The target is a DUF4258 domain-containing protein from Hyphomicrobiales, possibly a single domain of it. The site spans its N-terminal segment, a helix, and neighboring strands and loops.

Target sequence: MTPAKGAAFHFTNHALAMMAERSIAREWVERTLLEPEHVEPDPRHAAVLRAFRPLPERDGRVLRVVYRHVDTHFHVITMFLDRGRSK

The binder is an antibody Fv, numbered sequentially along each chain.

Starting sequence: VH: QVQLVQSGAEVKKPGASVKLSCKASGFTFSLTYISWVRQAPGQGLEWMGEILIYFGTTNYAQKFQGRVTITADTSTSTAYMELSSLRSEDTAVYYCARRSRYVDRGGGGRLYYYFDSWGQGTLVTVSS VL: DIQMTQSPSSLSASVGDKVTITCHASQGISGSLAWYQQKPGKAPKPLIYAASNLHSGVPSRFSGGGSGADYTLTISSLQPEDFATYYCQQSYSSRWTFGQGTKVEIK

Predicted complex (target, then binder):
Amino acid sequence: MTPAKGAAFHFTNHALAMMAERSIAREWVERTLLEPEHVEPDPRHAAVLRAFRPLPERDGRVLRVVYRHVDTHFHVITMFLDRGRSK
Amino acid sequence: QVQLVQSGAEVKKPGASVKLSCKASGFTFSLTYISWVRQAPGQGLEWMGEILIYFGTTNYAQKFQGRVTITADTSTSTAYMELSSLRSEDTAVYYCARRSRYVDRGGGGRLYYYFDSWGQGTLVTVSS
Amino acid sequence: DIQMTQSPSSLSASVGDKVTITCHASQGISGSLAWYQQKPGKAPKPLIYAASNLHSGVPSRFSGGGSGADYTLTISSLQPEDFATYYCQQSYSSRWTFGQGTKVEIK
């Protein structure tokens, strides 16, 4: 069976709660992971990455998505929305 | 193992269209960009455009805008490129290629892209 | 679109020679430059990405360098299997472009 469109992304319960609390659409997270402006490793954990993308939907505020790869999937740990700053 | 397997050679008349396929295996197809690059006989490589599979969004070289359509079918892990209004100068080998992303760990998160895997190529001949 | 100009268009060299190929971009591209090798009848294969990083399995006699708008590919000691055409490619802009190619002949 070919995986459904969202199947390549797995969200922790914490990530889902943050999306709801901060009104962050799932599509914004997916696009940030696939079309980031930049990506950097987490300084404390080499397997964890941080992807950054300005959101046109939020007046250019930068969405930071904290994730790791699990097999062929993105495993989304959490995210932050920064006010108009890169990072 | 990463593989891109392309459809067979085509012979077309001027004014026709051609639709080529590129079947992917060995990686998560939906999470990638697939590009199409052509090479006329004795000539260099020419980037035609790309698709980000997950969103279906495309980006085309200016030269091909209006004549090229790049699509994908995630259920079969296959990308397609259709070129319309063919002319003799469209005679070329057409390649599909997977776009790869490199993160510069020491350079502030700068991203670099390149083609890390290529299909075997498909010859399209356009002649009267 | 960013124009990529390679020099020379072709060259002949002996086994063991040092070969340098240059690639000039019409604007600065901040190291967003890859090199590919293509042998007759075959698809291109990656050699170098991000200007200076060797792709997996590429022999250490290949090296890349440069910055801004000017980049080089160097083969430190040419081998018979290095007969091929070499292409540079920028990925700085959203519309990618290749150099016209450099054909390297072994004599």
């Amino acid at each position: 069976m070919t995986p459904a469109k969202g199947a390549a992304f797995h969200f922790t319960n914490h990530a889902l709660a943050m999306m709801a609390e901060r009104s962050i659409a799932r599509e914004w997270v997916e696009r940030t992971l696939l079309e980031p402006e930049h990506v950097e490793p987490d300084p404390r954990h080499a397997a964890v990455l941080r992807a950054f993308r300005p959101l046109p939907e939020r007046d250019g505020r930068v969405l930071r998505v904290v994730y790791r790869h699990v097999d062929t999937h993105f495993h989304v740990i959490t995210m932050f929305l920064d006010r108009g700053r890169s990072k | 193992q990463v593989q891109l397997v392309q459809s067979g050679a085509e012979v077309k008349k001027p004014g026709a269209s051609v639709k080529l396929s590129c079947k992917a295996s060995g990686f998560t197809f939906s999470l990638t960009y697939i590009s199409w690059v052509r090479q006329a006989p004795g000539q260099g490589l020419e980037w035609m455009g790309e698709i980000l599979i997950y969103f279906g969004t495309t980006n085309y070289a200016q030269k091909f805008q209006g004549r090229v359509t790049i699509t994908a079918d995630t259920s079969t892990s296959t990308a397609y490129m259709e070129l319309s209004s063919l002319r003799s100068e469209d005679t070329a080998v057409y390649y599909c290629a997977r776009r790869s992303r490199y993160v510069d760990r020491g350079g502030g998160g700068r991203l670099y892209y390149y083609f890390d895997s290529w299909g075997q190529g498909t010859l399209v001949t356009v002649s009267s | 679109d960013i124009q990529m100009t390679q020099s020379p268009s072709s060259l002949s060299a002996s086994v063991g020679d040092k070969v340098t190929i240059t690639c000039h971009a019409s604007q600065g591209i901040s190291g967003s430059l890859a090199w590919y090798q293509q042998k007759p009848g075959k698809a291109p294969k990656p050699l170098i990405y991000a200007a200076s990083n060797l792709h997996s399995g590429v022999p250490s006699r290949f090296s890349g360098g440069g910055s801004g708008a000017d980049y080089t590919l160097t083969i430190s000691s040419l081998q018979p299997e290095d007969f091929a055409t070499y292409y540079c490619q920028q990925s700085y802009s959203s519309r990618w472009t290749f150099g016209q190619g450099t054909k390297v002949e072994i004599k």

All structures and outcomes here are computed predictions, not laboratory measurements. Each variant is compared with the parent sequence, the best design at that point.

Variant heavy-chain L31→G + F55→R + R101→Y + V103→S is predicted to be strongly affinity-lowering. In the parent, L31 sits among target A8, F9, L34 and F74, F55 lies along the target helix, R101 hydrogen-bonds to the target L33 backbone, and V103 meets target V39. The variant cannot be placed reliably, plausibly because so much nonpolar surface is removed.

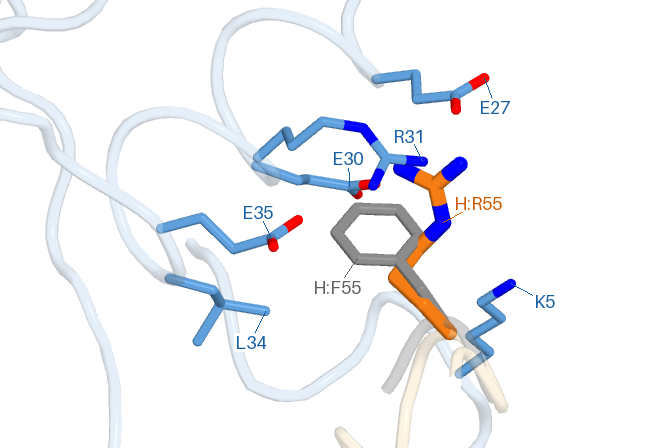
Heavy-chain F55→R on the earlier pose, with the old side chain gray, the new orange, and target residues including E30, R31 and L34 blue. These views use one predicted model apiece and draw its polar contacts as dashes; only those that persist from model to model count as bonds in the text.

Heavy-chain Y54→W + F55→Y + G108→D + G109→N is expected to lower affinity sharply. The parent's Y54 hydrogen-bonds to target E30, and its G109 pairs backbone to backbone with target V39. No dependable pose remains. Larger side chains may disturb either contact.

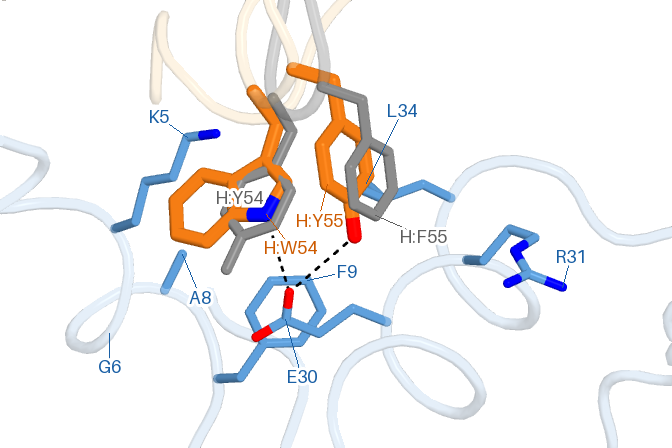
Heavy-chain Y54→W + F55→Y near target F9, E30 and L34.

Introducing heavy-chain R105→Y + Y113→W increases predicted affinity. R105 only grazes target P41, whereas tyrosine rests against target V39, E40, P41 and L49, a largely nonpolar patch that probably suits a ring. Heavy-chain W113 brushes target L34, and heavy-chain Y33 gains a hydrogen bond to target E35. Both swaps are carried forward, their separate effects unresolved.

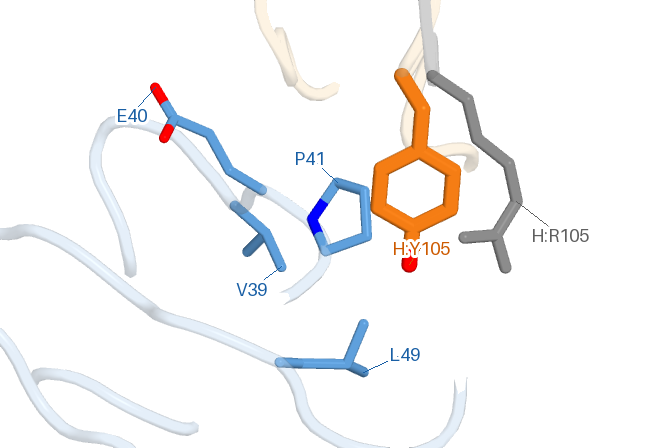
Heavy-chain R105→Y beside target V39, E40, P41 and L49.

Carrying heavy-chain S30→L + Y33→F, the binder is predicted to bind like the parent sequence. Leucine reaches target K5, where serine had no steady partner. Phenylalanine gives up the hydrogen bond to target E35 but still leans on that residue. The changes may be minor or may cancel, and neither is kept.

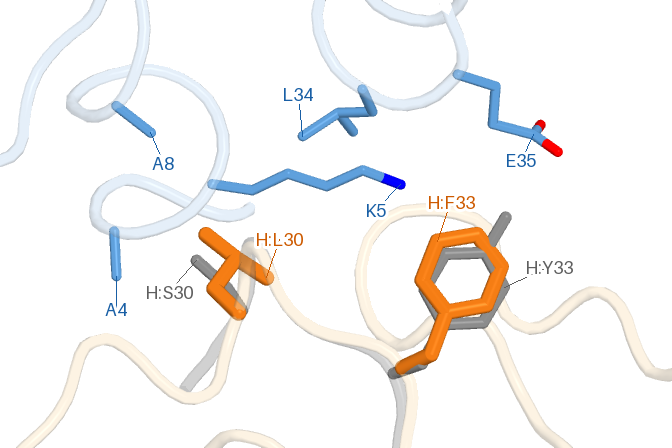
Heavy-chain S30→L + Y33→F near target K5 and E35.

After heavy-chain L31→N + G108→L + G109→L + L111→Q, the binder is expected to bind far more loosely. Polar amides replace the leucines that cover the target's F9 patch and its P36 and H38, while bulky side chains replace glycines beside the target strand. Either change could explain why no credible complex emerges.

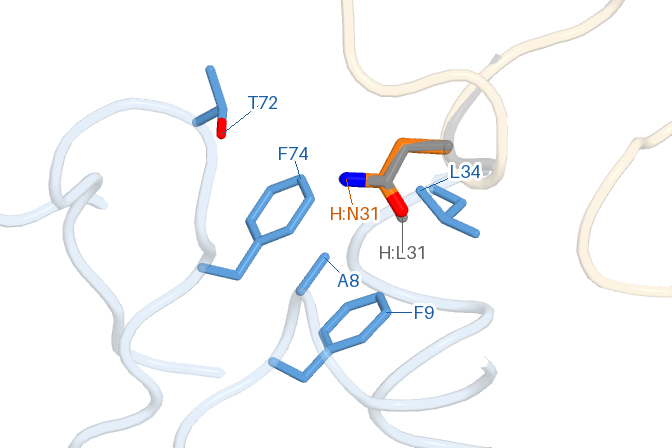
Heavy-chain L31→N on the earlier pose, near target F9, L34 and F74.

Variant heavy-chain L31→T + F55→W is modelled as affinity-lowering. Threonine keeps target A8 and L34 but loses target F9 and F74. Tryptophan keeps target E27 and E30 but loses target R31 and L34. One side chain seems too short, and the other poorly shaped for the helix.

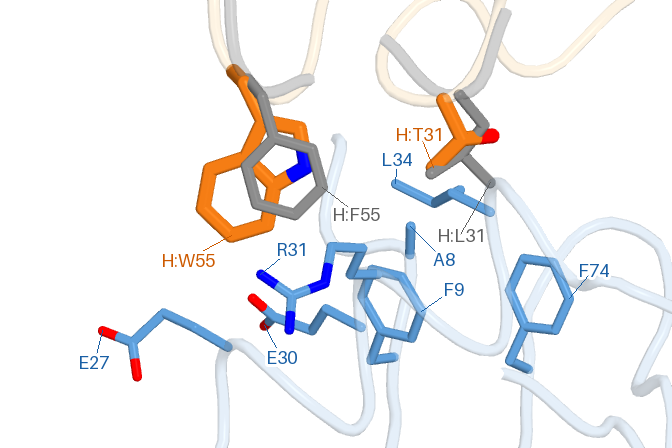
Heavy-chain L31→T + F55→W among target F9, E30, L34 and F74.

Heavy-chain L31→I + Y54→Q + W113→L is expected to lower affinity greatly. Glutamine removes the ring lying against target K5, G6, F9, E30 and L34, isoleucine changes the branching at the adjoining patch, and leucine replaces a marginal contact. Without a trustworthy pose, their effects cannot be separated.

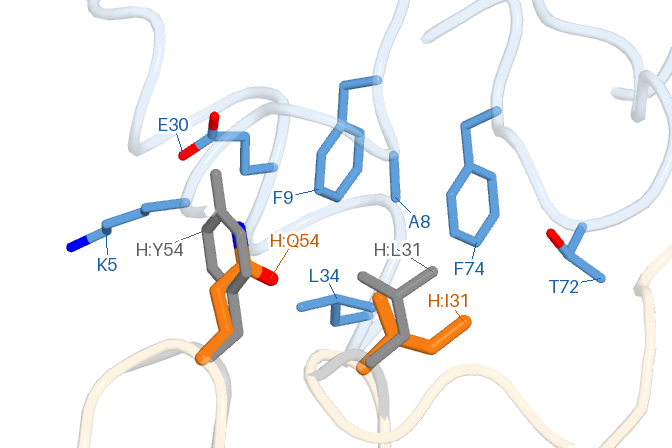
Heavy-chain L31→I + Y54→Q on the earlier pose, near target F9, E30 and L34.

Introducing heavy-chain T32→S + Y33→F + Y105→F + F115→L increases predicted affinity. F105 retains all the tyrosine's partners, suggesting that the hydroxyl is dispensable, and F33 trades its hydrogen bond with target E35 for packing. Heavy-chain positions 32 and 115 have no steady target contact before or after, while heavy-chain S75 regains target T2. These contacts do not clearly explain the gain. All four swaps enter the parent sequence.

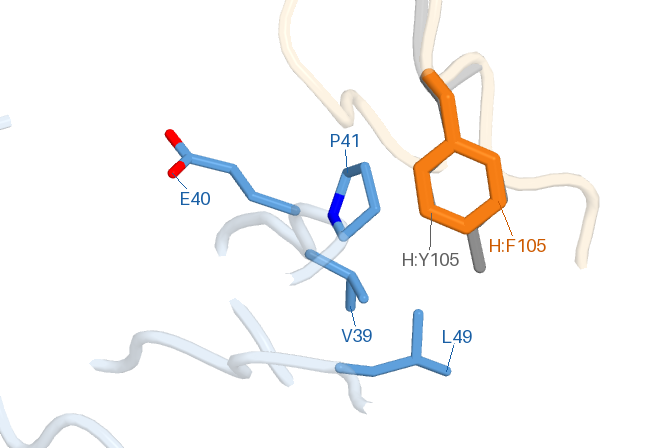
Heavy-chain Y105→F beside target V39, E40, P41 and L49.

Carrying heavy-chain F55→L + T57→I + G109→N, the binder is predicted to bind far worse than the parent sequence. Its placement becomes uncertain. T57 only skims target R31, so losing the ring on the helix or the glycine paired with target V39 seems the likelier cause.

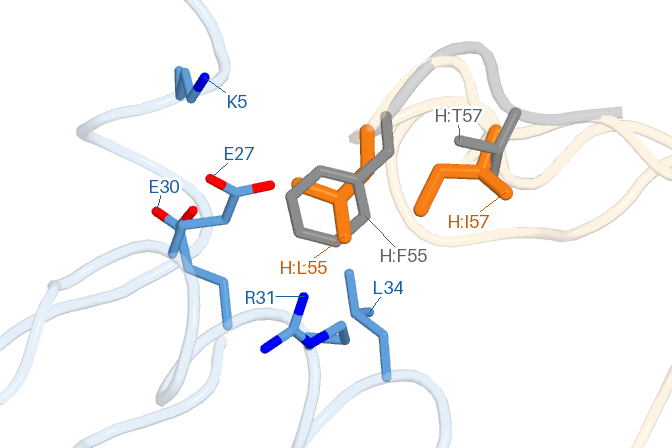
Heavy-chain F55→L + T57→I near target E27, R31 and L34.

After heavy-chain F105→L + G109→R, the binder is expected to bind more loosely. Leucine holds only target P41 from the patch the ring covered. Arginine loses the glycine's backbone hydrogen bond to target V39 and finds no lasting partner. Heavy-chain L111 also loses target H38, suggesting that CDR-H3 sits less snugly.

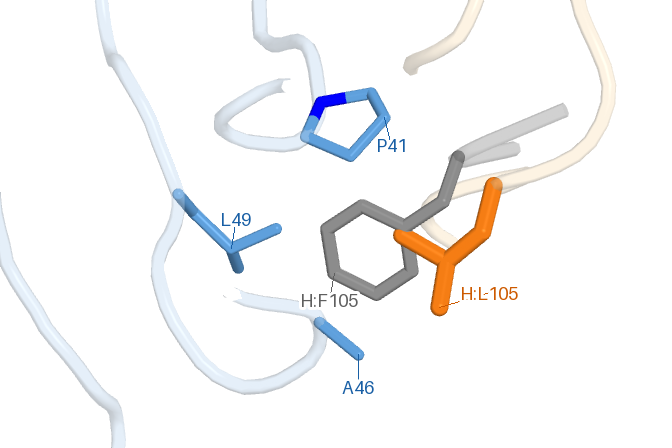
Heavy-chain F105→L near target P41, A46 and L49, with the old binder laid onto the new pose.

Variant heavy-chain S30→L + V103→T is modelled as affinity-preserving. Leucine gains target P3, and heavy-chain Y54 adds a backbone hydrogen bond to target K5. However, threonine meets target V39 more lightly than valine did, and heavy-chain L111 loses target H38. Gains and losses may balance, and the parent stays.

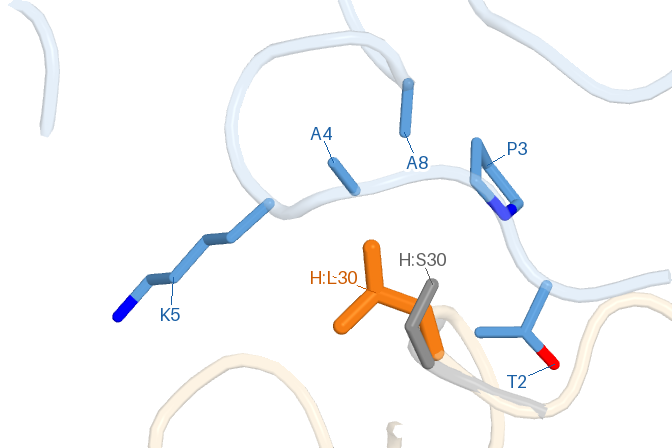
Heavy-chain S30→L near target P3, A4 and K5.

Heavy-chain F33→M + F55→Y + G109→Y + R110→G is expected to lower affinity severely. In the parent, these positions respectively meet target E35, the helix, the target V39 backbone and, faintly, target H38. The variant has no reliable pose, and no single swap can be blamed.

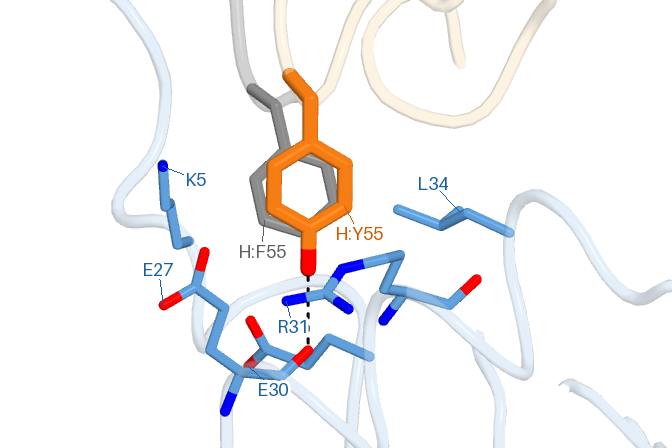
Heavy-chain F55→Y beside target E27, E30, R31 and L34.

Introducing heavy-chain L52→I + G109→R + L111→F greatly decreases predicted affinity. The parent's L52 rests on target E35, while its G109 and L111 lie along target P36, H38 and V39. Added bulk may prevent that close approach, although no pose is firm enough to show it.

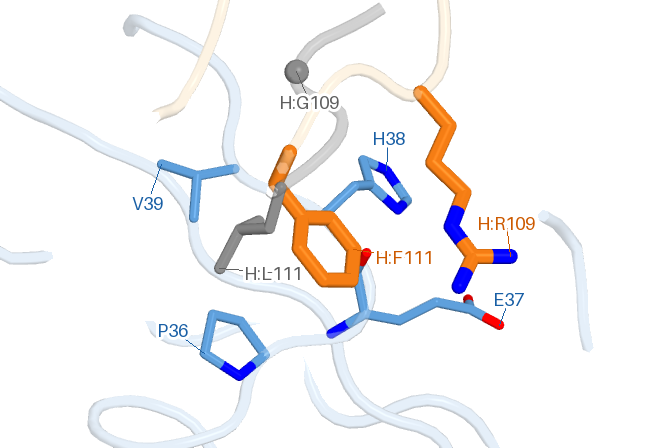
Heavy-chain G109→R + L111→F on the earlier pose, along target P36 to V39.

Carrying heavy-chain S30→L + V103→T + W113→Y, the binder is predicted to bind better than the parent sequence. L30 gains target K5, T103 keeps target V39, and heavy-chain Y54 adds a backbone hydrogen bond to target K5, although heavy-chain R101 loses its bond to target L33. The first two swaps were neutral together, so W113→Y appears to make the difference in this background. Its own contact, a light touch that moves from target L34 to P36, does not explain why. All three are retained.

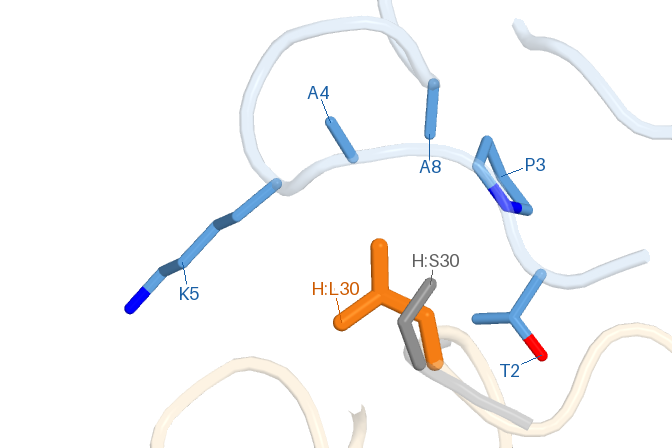
Heavy-chain S30→L beside target P3, K5 and A8.

After heavy-chain L31→H + F105→L, the binder is expected to bind much more loosely. Histidine loses target F9, and heavy-chain F55 slips off target L34. L105 keeps the ring's partners here, though perhaps with less surface. A polar ring in a nonpolar patch is a plausible cost, but the modest contact changes only partly explain so large a drop.

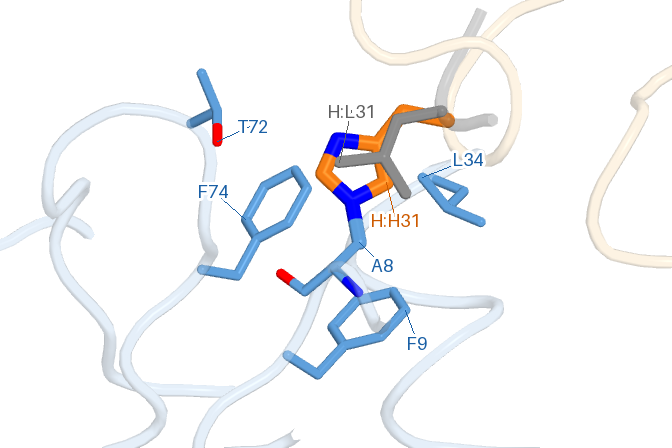
Heavy-chain L31→H among target A8, F9, L34 and F74.

Variant heavy-chain R101→Y + F105→V is predicted to be strongly affinity-lowering. R101 has only glancing contacts in the parent, including target L33 and Y67, while F105 spans the patch around target P41. No convincing pose survives. Valine may be too short for that patch, and tyrosine may fit poorly where flexible arginine lay.

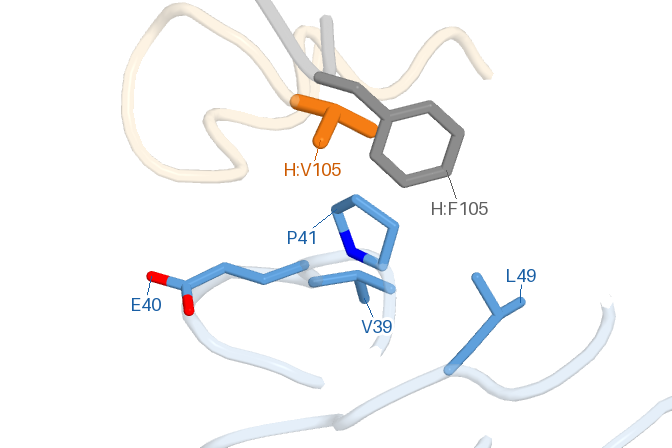
Heavy-chain F105→V on the earlier pose, near target V39, P41 and L49.

Heavy-chain F55→L + G108→K is expected to lower affinity steeply. Leucine retains target R31 but loses target E27, E30 and L34, consistent with the helix favoring a broad, flat ring. Lysine merely brushes target H38, as glycine did, and heavy-chain T103 loses its packing against target V39.

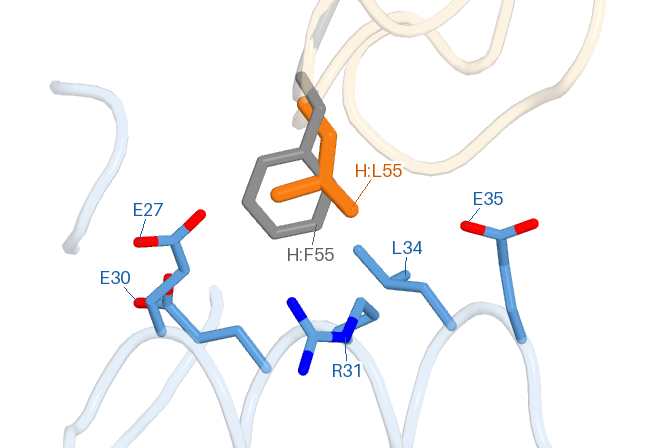
Heavy-chain F55→L beside target E27, E30, R31 and L34.

Introducing heavy-chain Y54→E + F55→N + T57→S greatly decreases predicted affinity. Both rings covering target E30 and L34 disappear, while T57 had little contact to lose. The binder cannot be positioned with confidence, and repulsion between the new glutamate and target E30 may compound the lost packing.

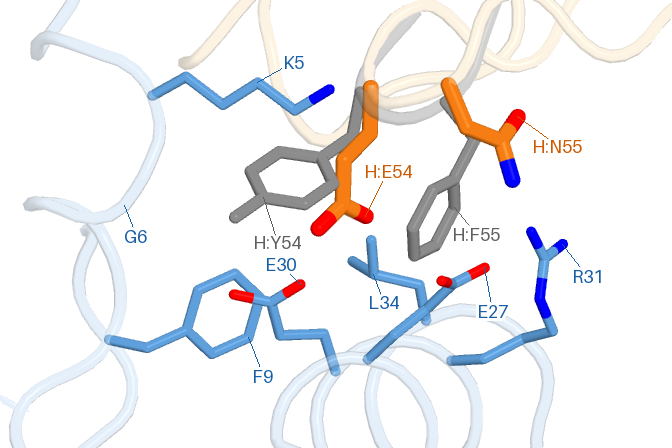
Heavy-chain Y54→E + F55→N on the earlier pose, near target F9, E30 and L34.

The best design carries heavy-chain S30→L + T32→S + Y33→F + V103→T + R105→F + F115→L, with position 113 back at its original tyrosine. It is predicted to bind far better than the start, through a confidently modelled interface.

Final sequence: VH: QVQLVQSGAEVKKPGASVKLSCKASGFTFLLSFISWVRQAPGQGLEWMGEILIYFGTTNYAQKFQGRVTITADTSTSTAYMELSSLRSEDTAVYYCARRSRYTDFGGGGRLYYYLDSWGQGTLVTVSS VL: DIQMTQSPSSLSASVGDKVTITCHASQGISGSLAWYQQKPGKAPKPLIYAASNLHSGVPSRFSGGGSGADYTLTISSLQPEDFATYYCQQSYSSRWTFGQGTKVEIK

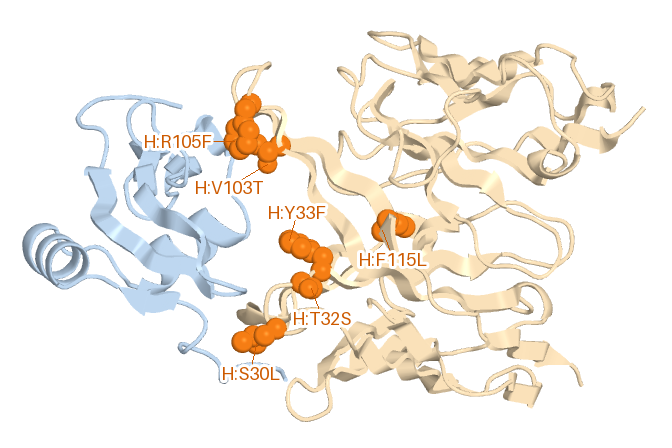
The final complex, with the target pale blue, the binder pale orange, and side chains that differ from the start as orange spheres.

The predictions favor a binder that covers two neighboring target surfaces, here through heavy-chain rather than light-chain residues. The first centers on target F9, L34 and the helix. It favors leucine at heavy-chain 31, a tyrosine at 54 that both packs and hydrogen-bonds to target E30, and phenylalanine at 55. The second runs from target P36 to P41 and includes target L49. It favors an aromatic ring at heavy-chain 105, glycine at 109 for backbone pairing with target V39, and leucine at 111. Heavy-chain positions 30, 33, 103 and 113 each accept more than one side chain.

The predictions disfavor small or polar residues at heavy-chain 31, aliphatic replacements for the ring at 105, and added bulk at 108 or 109. Every variant altering heavy-chain 31, 54, 55 or 109 has lower predicted affinity, even when the swap is conservative. Because those swaps always came with others, these preferences are inferred from recurring patterns.